Designing a minibinder for ribosome-binding factor A

The target, ribosome-binding factor A from a Chloroflexota bacterium, possibly one domain of it: MTTPLRQKRVAERIRQEISELLQRELKDPRLALVSVTRVTIDRELAHADVYVSNLGDAADHQEMLTALHSAAGFIRREIGRRVKLRLTPQLVFHWDPGMENVEQVAQLLDGLKLGQTPTGEAGDRDDEPDGRRD

The starting binder, 85 residues long: SEEEEKERKALLKAAKKTAKKTKRHIKKMKKLVRKARRELEKAERRGSPREEEARQLLQLIQNLLRFLQQILKRLEEQIEELESQ

Predicted starting complex, target first:
Amino acid sequence: MTTPLRQKRVAERIRQEISELLQRELKDPRLALVSVTRVTIDRELAHADVYVSNLGDAADHQEMLTALHSAAGFIRREIGRRVKLRLTPQLVFHWDPGMENVEQVAQLLDGLKLGQTPTGEAGDRDDEPDGRRD
Amino acid sequence: SEEEEKERKALLKAAKKTAKKTKRHIKKMKKLVRKARRELEKAERRGSPREEEARQLLQLIQNLLRFLQQILKRLEEQIEELESQ
């Protein structure tokens, strides 16, 4: 029986190795902007859920998932070589919409800008509940 | 072979398409770096409680830009290799 700590360590190792494969063994350019956000694995270390996102924007995530499914056998084989487990886990890929990407960081910056002005005025307040004008 | 040439052309087309997308994202990210740098400078000047948040966001944006630039470099190398065949 595998401890929760070991599950987390194996899952993180798998995340790192898949990320490296995508960067270094890139054969399908449609996967170039794929990022692995997290991995979870069951207690038996037999099934891993791999969550992925697009570093650019959310468009075309279905094309990305199709390309991942086409490469799944290769990815699993490489995981078996790189992560030395008694059995190589089966991999299931999922879209993760809550990833840090170009669209998301732009939104984060917009949120920060609403609390500050470009003129550098002293005594700025962020307590005004009505921030919209006219 | 004819099959290998067809596969090479498909990979080349996909690489050029993805490189074009990556270039657009890089251009947008460069603008975001400038904006984030201005927000950090504003927060530092005022001693804003959001200074650390602005600093972390700038670092995040810069890291993403660097990563996108690395991806573009690899795509351009792949395109060059495929065209030389």
């Amino acid at each position: 029986m595998t401890t929760p700590l070991r599950q987390k360590r194996v899952a993180e190792r798998i995340r790192q190795e898949i990320s490296e494969l995508l960067q270094r063994e890139l054969k399908d350019p449609r996967l170039a902007l794929v990022s692995v956000t997290r991995v979870t694995i069951d207690r038996e270390l037999a099934h891993a859920d791999v969550y992925v996102s697009n570093l650019g924007d959310a468009a075309d995530h279905q094309e990305m998932l199709t390309a991942l499914h086409s490469a799944a056998g290769f990815i699993r084989r490489e995981i078996g070589r790189r992560v030395k487990l008694r059995l190589t886990p089966q991999l299931v890929f999922h879209w993760d919409p809550g990833m840090e990407n170009v669209e998301q960081v732009a939104q984060l910056l917009d949120g920060l800008k609403l609390g500050q002005t470009p003129t550098g005025e002293a005594g700025d307040r962020d307590d005004e509940p009505d921030g919209r004008r006219d | 072979s004819e099959e290998e040439e067809k596969e090479r052309k498909a990979l080349l087309k996909a690489a050029k398409k993805t490189a074009k997308k990556t270039k657009r994202h890089i251009k947008k990210m460069k603008k975001l770096v400038r904006k984030a740098r201005r927000e950090l400078e504003k927060a530092e000047r005022r001693g804003s409680p959001r200074e650390e948040e602005a600093r972390q966001l700038l670092q995040l944006i810069q890291n993403l830009l660097r990563f996108l630039q690395q991806i573009l470099k690899r795509l351009e190398e792949q395109i060059e290799e495929l065209e030389s065949q």

The binder's two helices lie across a site with three parts: a patch around target P29, A32 and L33, a loop holding target L55, G56, D57 and D60, and a stretch from target E100 to Q116 whose helix presents valines and leucines. Every structure here is a prediction, and each effect comes from comparing computed interfaces, with nothing measured. Each variant mutates the parent sequence, the best design so far, and is compared with it.

Problem: What follows from A to V at position 15 and H to D at position 25, both in the first helix?

Solution: The variant scores far below the parent sequence, and no reliable complex emerges. Binder A15 originally touches target P29, and binder H25 rests on target G56, D57 and V102. An aspartate beside target D57 could be repelled, though the valine may share the blame.

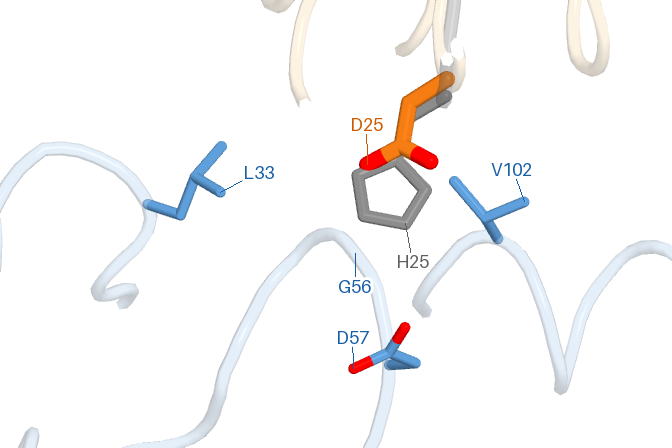
H to D at binder position 25, overlaid on the parent's pose near target G56, D57 and V102, with the old side chain gray, the new one orange and target residues blue. Each close-up shows one of several predicted models, with close polar atoms joined by dashes; some don't hold up in repeat predictions, and the text doesn't count them.

Problem: How does the binder fare with K to D at position 42, R to T at position 50 and Q to Y at position 78?

Solution: It is a poorer predicted binder. Position 42 gives up a faint contact with target Q116. In the second helix, T50 still meets target L112, and Y78 leans more fully on target K27 and P29, while binder L75 loses P29. The tyrosine may displace its neighbor.

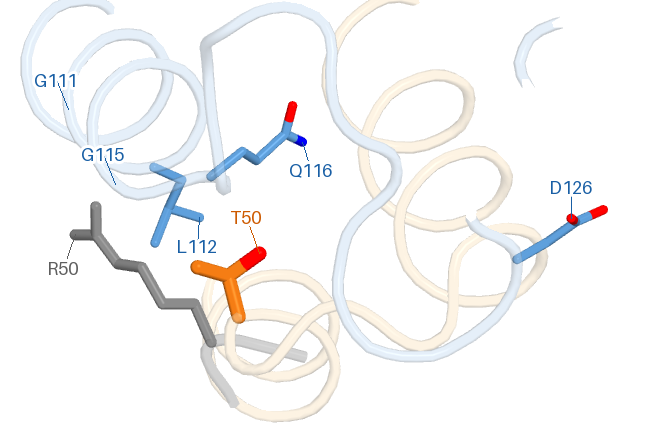
R to T at binder position 50, near target L112, G115 and Q116.

Problem: What about K to F at position 35, E to L at position 39 and E to S at position 53?

Solution: This variant scores far lower. Binder F35 adds target K113 to its contact with L109, but L39 loses K113 and S53 no longer grazes target L112. Binder M29, A36 and R50 also lose contacts along that helix, suggesting that extra hydrophobic bulk unsettles the fit.

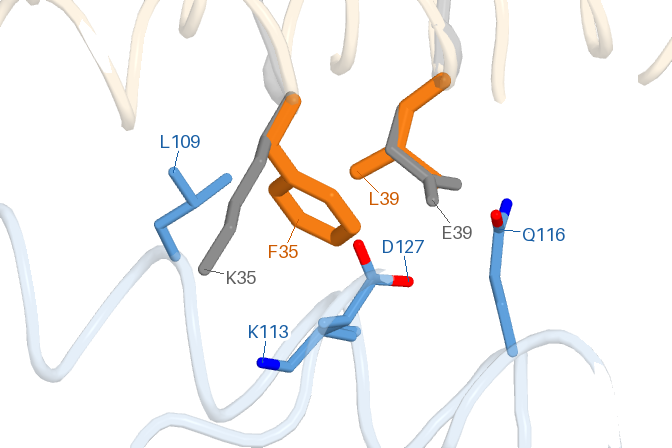
K to F at binder position 35 and E to L at position 39, near target L109, K113 and Q116, with the parent overlaid on the new pose.

Problem: What is the effect of A to L at position 14, T to M at position 18 and E to A at position 53?

Solution: The result is a much poorer predicted binder. Binder L14 and M18 keep target P29 and reach R30, but position 18 loses its hydrogen bond to the P29 backbone. Binder A53 leaves target L112, and binder F67 leaves target Q23. The contacts do not single out a cause.

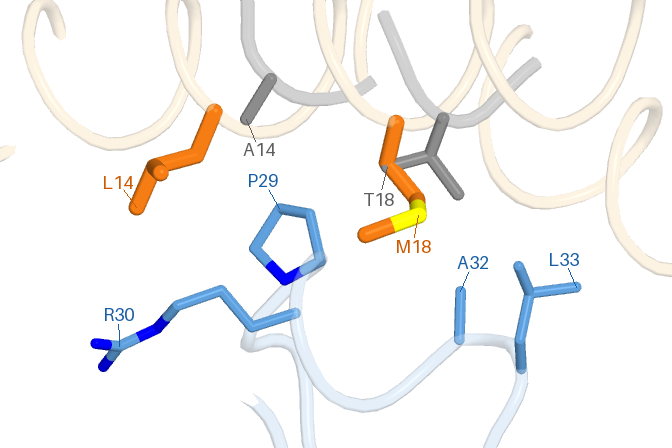
T to M at binder position 18 and A to L at position 14, near target P29, R30 and L33.

Problem: Where do K to R at position 28 and R to E at position 46 leave the design?

Solution: It scores about level, so the parent sequence stays. Binder R28 lies against target V102 as the lysine does. Binder E46 loses the arginine's contacts with target G120 and E121, which therefore seem to contribute little.

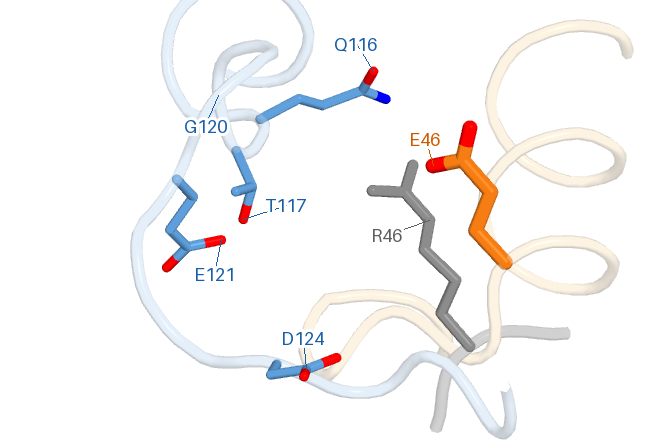
R to E at binder position 46, near target G120 and E121.

Problem: What happens with K to E at position 35 and A to R at position 36?

Solution: The variant scores below the parent sequence. Both binder positions originally touch target L109, but the binder now docks differently and neither keeps a stable contact. A long, charged arginine may not fit where alanine sits against a leucine.

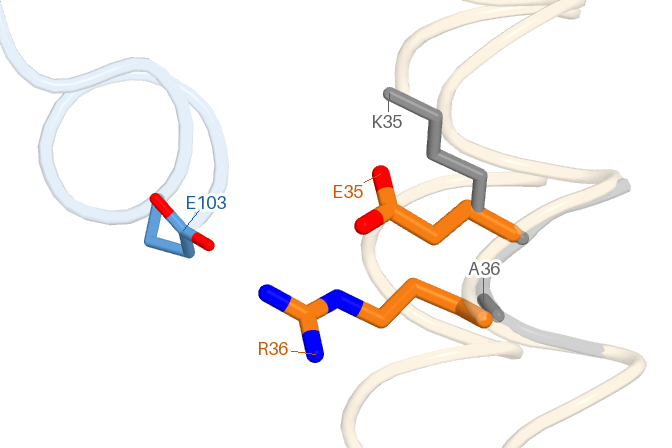
K to E at binder position 35 and A to R at position 36, with target E103 drawn and the parent overlaid on the new pose.

Problem: How do T to N at position 18 and R to K at position 74 compare?

Solution: They make a far poorer predicted binder. Yet binder N18 keeps target L33 and the hydrogen bond to the P29 backbone, and binder K74 keeps the bond to the target Q23 backbone. Elsewhere some contacts form, while binder A14 loses target P29 and binder L60 loses target E100. These shifts do not explain so large a drop.

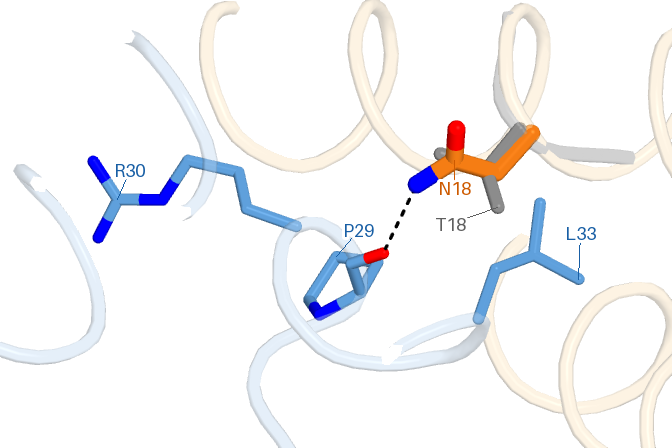
T to N at binder position 18, near target P29, R30 and L33, with the parent overlaid on the new pose.

Problem: What comes of A to P at position 36, A to V at position 43 and Q to Y at position 78?

Solution: The variant falls far below the parent sequence and has no dependable docking. In the parent, binder A36 touches target L109, while the other two only brush target Q116, K27 and P29. Proline cannot donate a backbone hydrogen bond, so a disrupted first helix is a plausible cause.

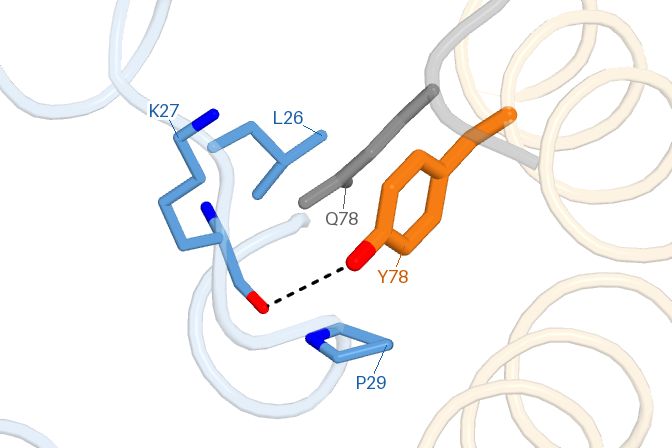
Q to Y at binder position 78, near target K27 and P29.

Problem: What do K to M at position 21 and A to V at position 36 do?

Solution: They give a much poorer predicted binder. Uncharged M21 cannot keep the lysine's salt bridge to target D60, and binder V36 only skims target L109. Binder H25, M29 and L60 lose contacts too. Either the missing charge or the branched valine could be responsible.

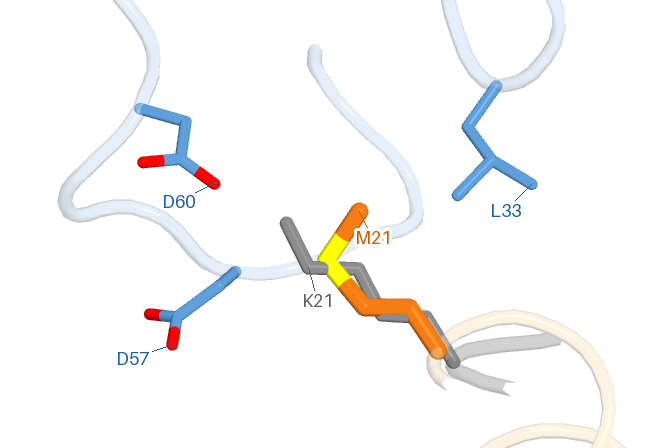
K to M at binder position 21, near target L33, D57 and D60.

Problem: What about T to M at position 18 with E to Q at position 39?

Solution: The variant is about even with the parent sequence, which stays. Binder M18 again trades the hydrogen bond to target P29 for contact with R30, and binder Q39 keeps target K113 while adding L109. That bond appears dispensable, and the earlier drop with M18 more likely involves position 14 or 53.

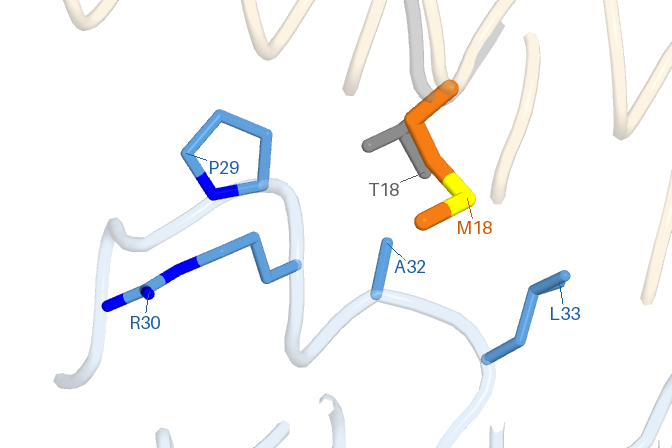
T to M at binder position 18, near target P29, R30 and L33.

Problem: What follows from L to I at position 11, M to F at position 29 and I to L at position 71?

Solution: The design scores far below the parent sequence. Binder I11 settles onto target P29, and L71 keeps target A32 and L33. However, binder F29 holds target V102 but loses V105, and binder L60 and L64 shed contacts nearby. A rigid ring may suit this spot less than flexible methionine.

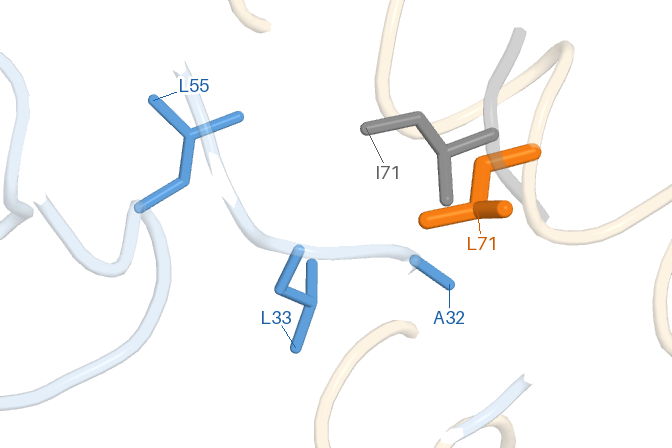
I to L at binder position 71, near target A32, L33 and L55.

Problem: How does the binder respond to A to T at position 14, T to V at position 18 and K to E at position 35?

Solution: It is a better predicted binder and becomes the parent sequence. Binder T14 and V18 both rest on target P29, joined by L11, although position 18 loses its hydrogen bond and target L33. Binder E35 exchanges contact with target L109 for a salt bridge to K113. That charge pairing may help, and it casts suspicion on R36 in the earlier E35 variant.

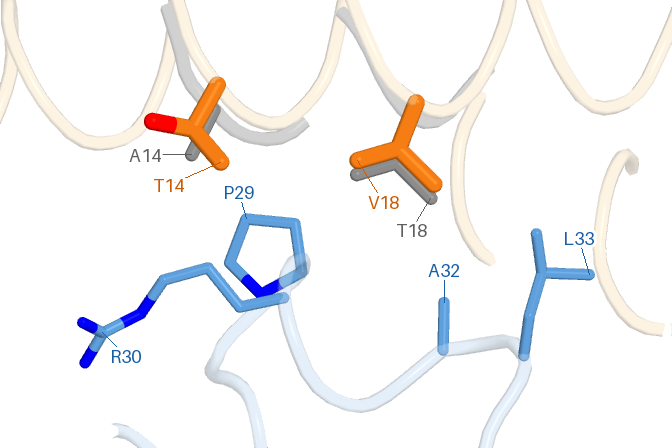
T to V at binder position 18 and A to T at position 14, near target P29, R30 and L33.

Problem: What is the effect of L to M at position 32 and F to K at position 67?

Solution: This variant scores above the parent sequence, and both mutations carry forward. Binder M32 keeps target A106 and L109 and also reaches V105. In the second helix, position 67 leaves target Q23 and L55 to form a salt bridge with E100. Either gain could outweigh the contacts lost by binder K28, A36 and E53.

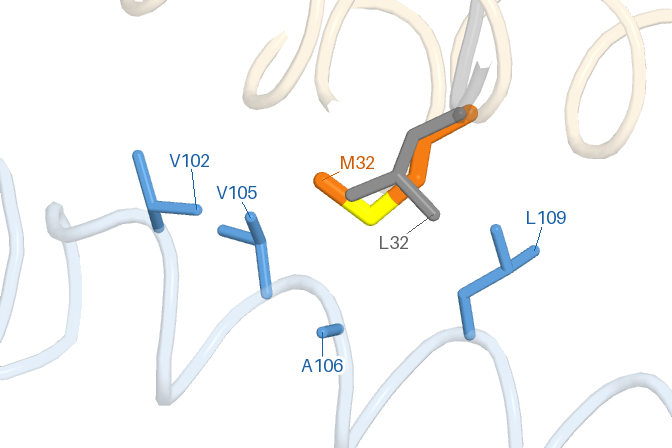
L to M at binder position 32, near target V105, A106 and L109.

Problem: What happens with A to Y at position 15, M to Y at position 32 and R to L at position 50?

Solution: The variant scores about the same and is not kept. Binder Y15 adds a hydrogen bond to the target K27 backbone as binder Q78 loses one. Binder Y32 gives up target V105, while L50 extends from target L112 to G115 and Q116. Gains and losses may cancel.

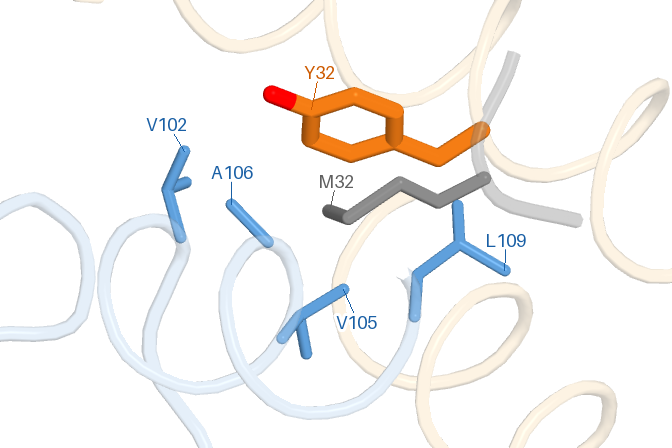
M to Y at binder position 32, near target V105, A106 and L109.

Problem: Where do M to L at position 32, I to H at position 61 and R to L at position 74 lead?

Solution: They yield a poorer predicted binder. Binder L32 keeps only target A106, and position 74 still just grazes target Q23. Binder H61 adds a hydrogen bond to the target V105 backbone, but binder L57 loses target L109. A polar ring may sit badly on this hydrophobic face, and leucine covers less of it than methionine.

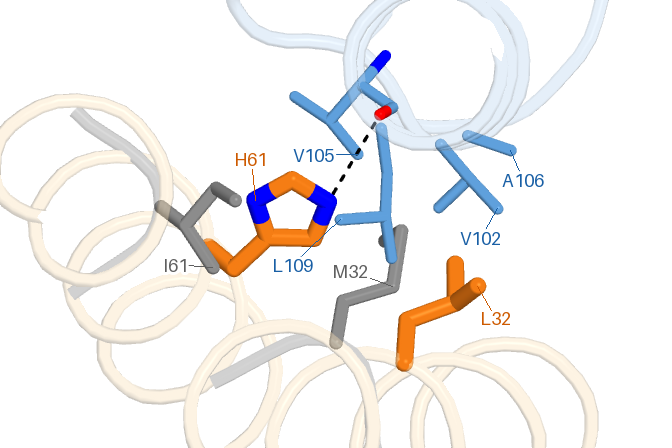
M to L at binder position 32 and I to H at position 61, near target V105, A106 and L109.

Problem: What about A to E at position 54 and L to E at position 64, both in the second helix?

Solution: The variant scores far lower, with no trustworthy pose. In the parent, binder A54 touches target L112, and binder L64 nestles among target L55, E100, N101, V102 and V105. Burying negative charge at either place is probably costly, especially beside E100.

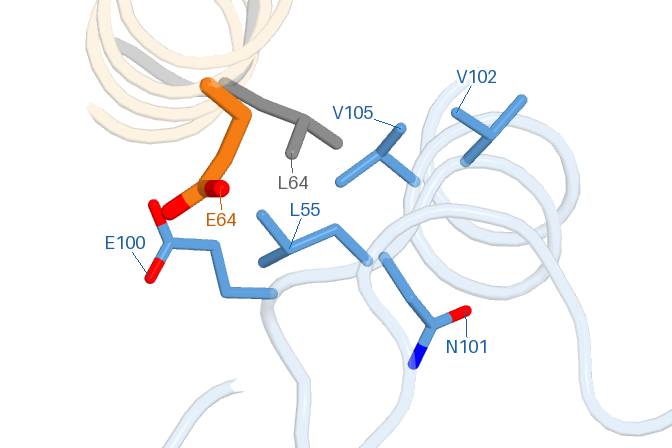
L to E at binder position 64, overlaid on the parent's pose near target L55, E100, V102 and V105.

Problem: How do A to K at position 15, E to N at position 39 and N to R at position 63 fare?

Solution: They score below the parent sequence. Binder K15 gains a hydrogen bond to the target K27 backbone, and R63, previously a position without steady contact, forms a salt bridge with target E100. But binder N39 loses the glutamate's hydrogen bonds to target Q116 and only brushes L112 and K113. Asparagine may be too short here.

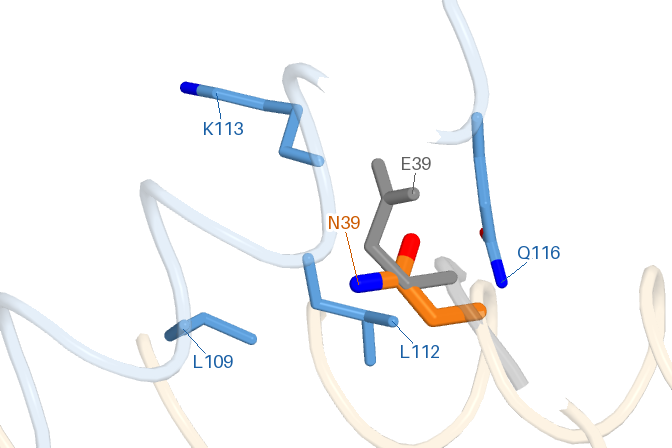
E to N at binder position 39, near target L112, K113 and Q116.

Problem: What results from E to Q at position 53 and L to H at position 64?

Solution: The design is a far poorer predicted binder. Binder Q53 sits more closely against target L112. Binder H64 hydrogen bonds to the backbones of target L55 and E100 but loses V102 and V105, and binder L60 loses V105 too. As with glutamate, a polar residue seems a poor substitute for this leucine.

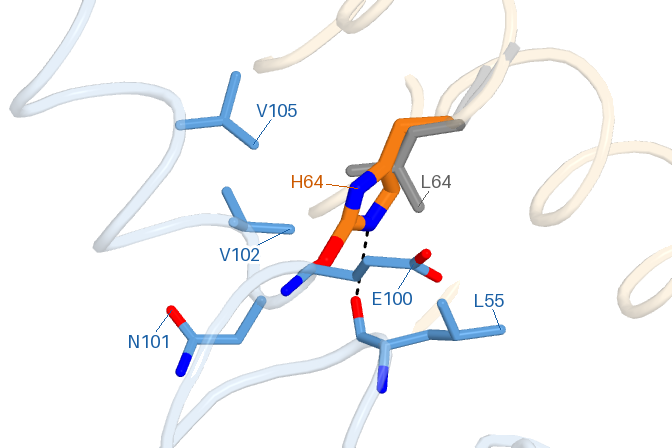
L to H at binder position 64, near target L55, E100, V102 and V105.

The best design carries T14, V18, M32, E35 and K67. It scores far above the start and has a confidently predicted interface.

Its sequence: SEEEEKERKALLKTAKKVAKKTKRHIKKMKKMVREARRELEKAERRGSPREEEARQLLQLIQNLLRKLQQILKRLEEQIEELESQ

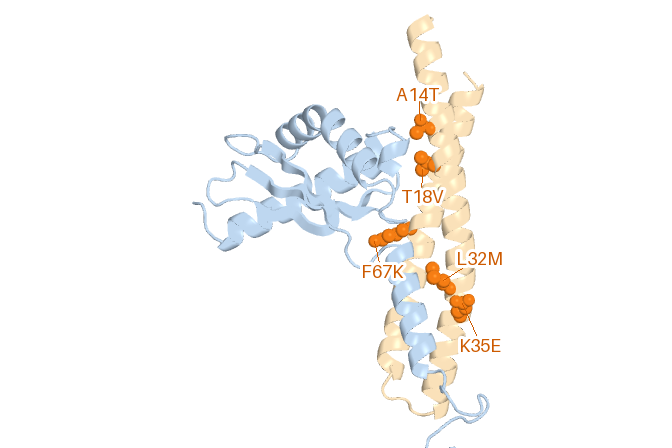
The whole final complex, with the target pale blue, the binder pale orange and side chains that differ from the start as orange spheres.

The predictions favor a hydrophobic center, with binder M29, M32, L57, L60, I61 and L64 covering the target helix from V102 to L112. At one end, modest side chains at binder positions 14, 15 and 18 meet target P29, while binder I71 and L75 cover target A32. Around these, the favored design pairs charges: binder K21 with target D57 and D60, binder E35 with target K113, and binder K67 with target E100. Binder position 39 seems to suit a long polar side chain that can reach target K113 and Q116.

The predictions disfavor variants with polar residues at binder position 61 or 64, an acid at 25, a ring at 29, or any of the tested replacements for A36. Since mutations always come in groups, each of these preferences is an inference. Added hydrogen bonds do not rescue the variants that lose hydrophobic contact at the center.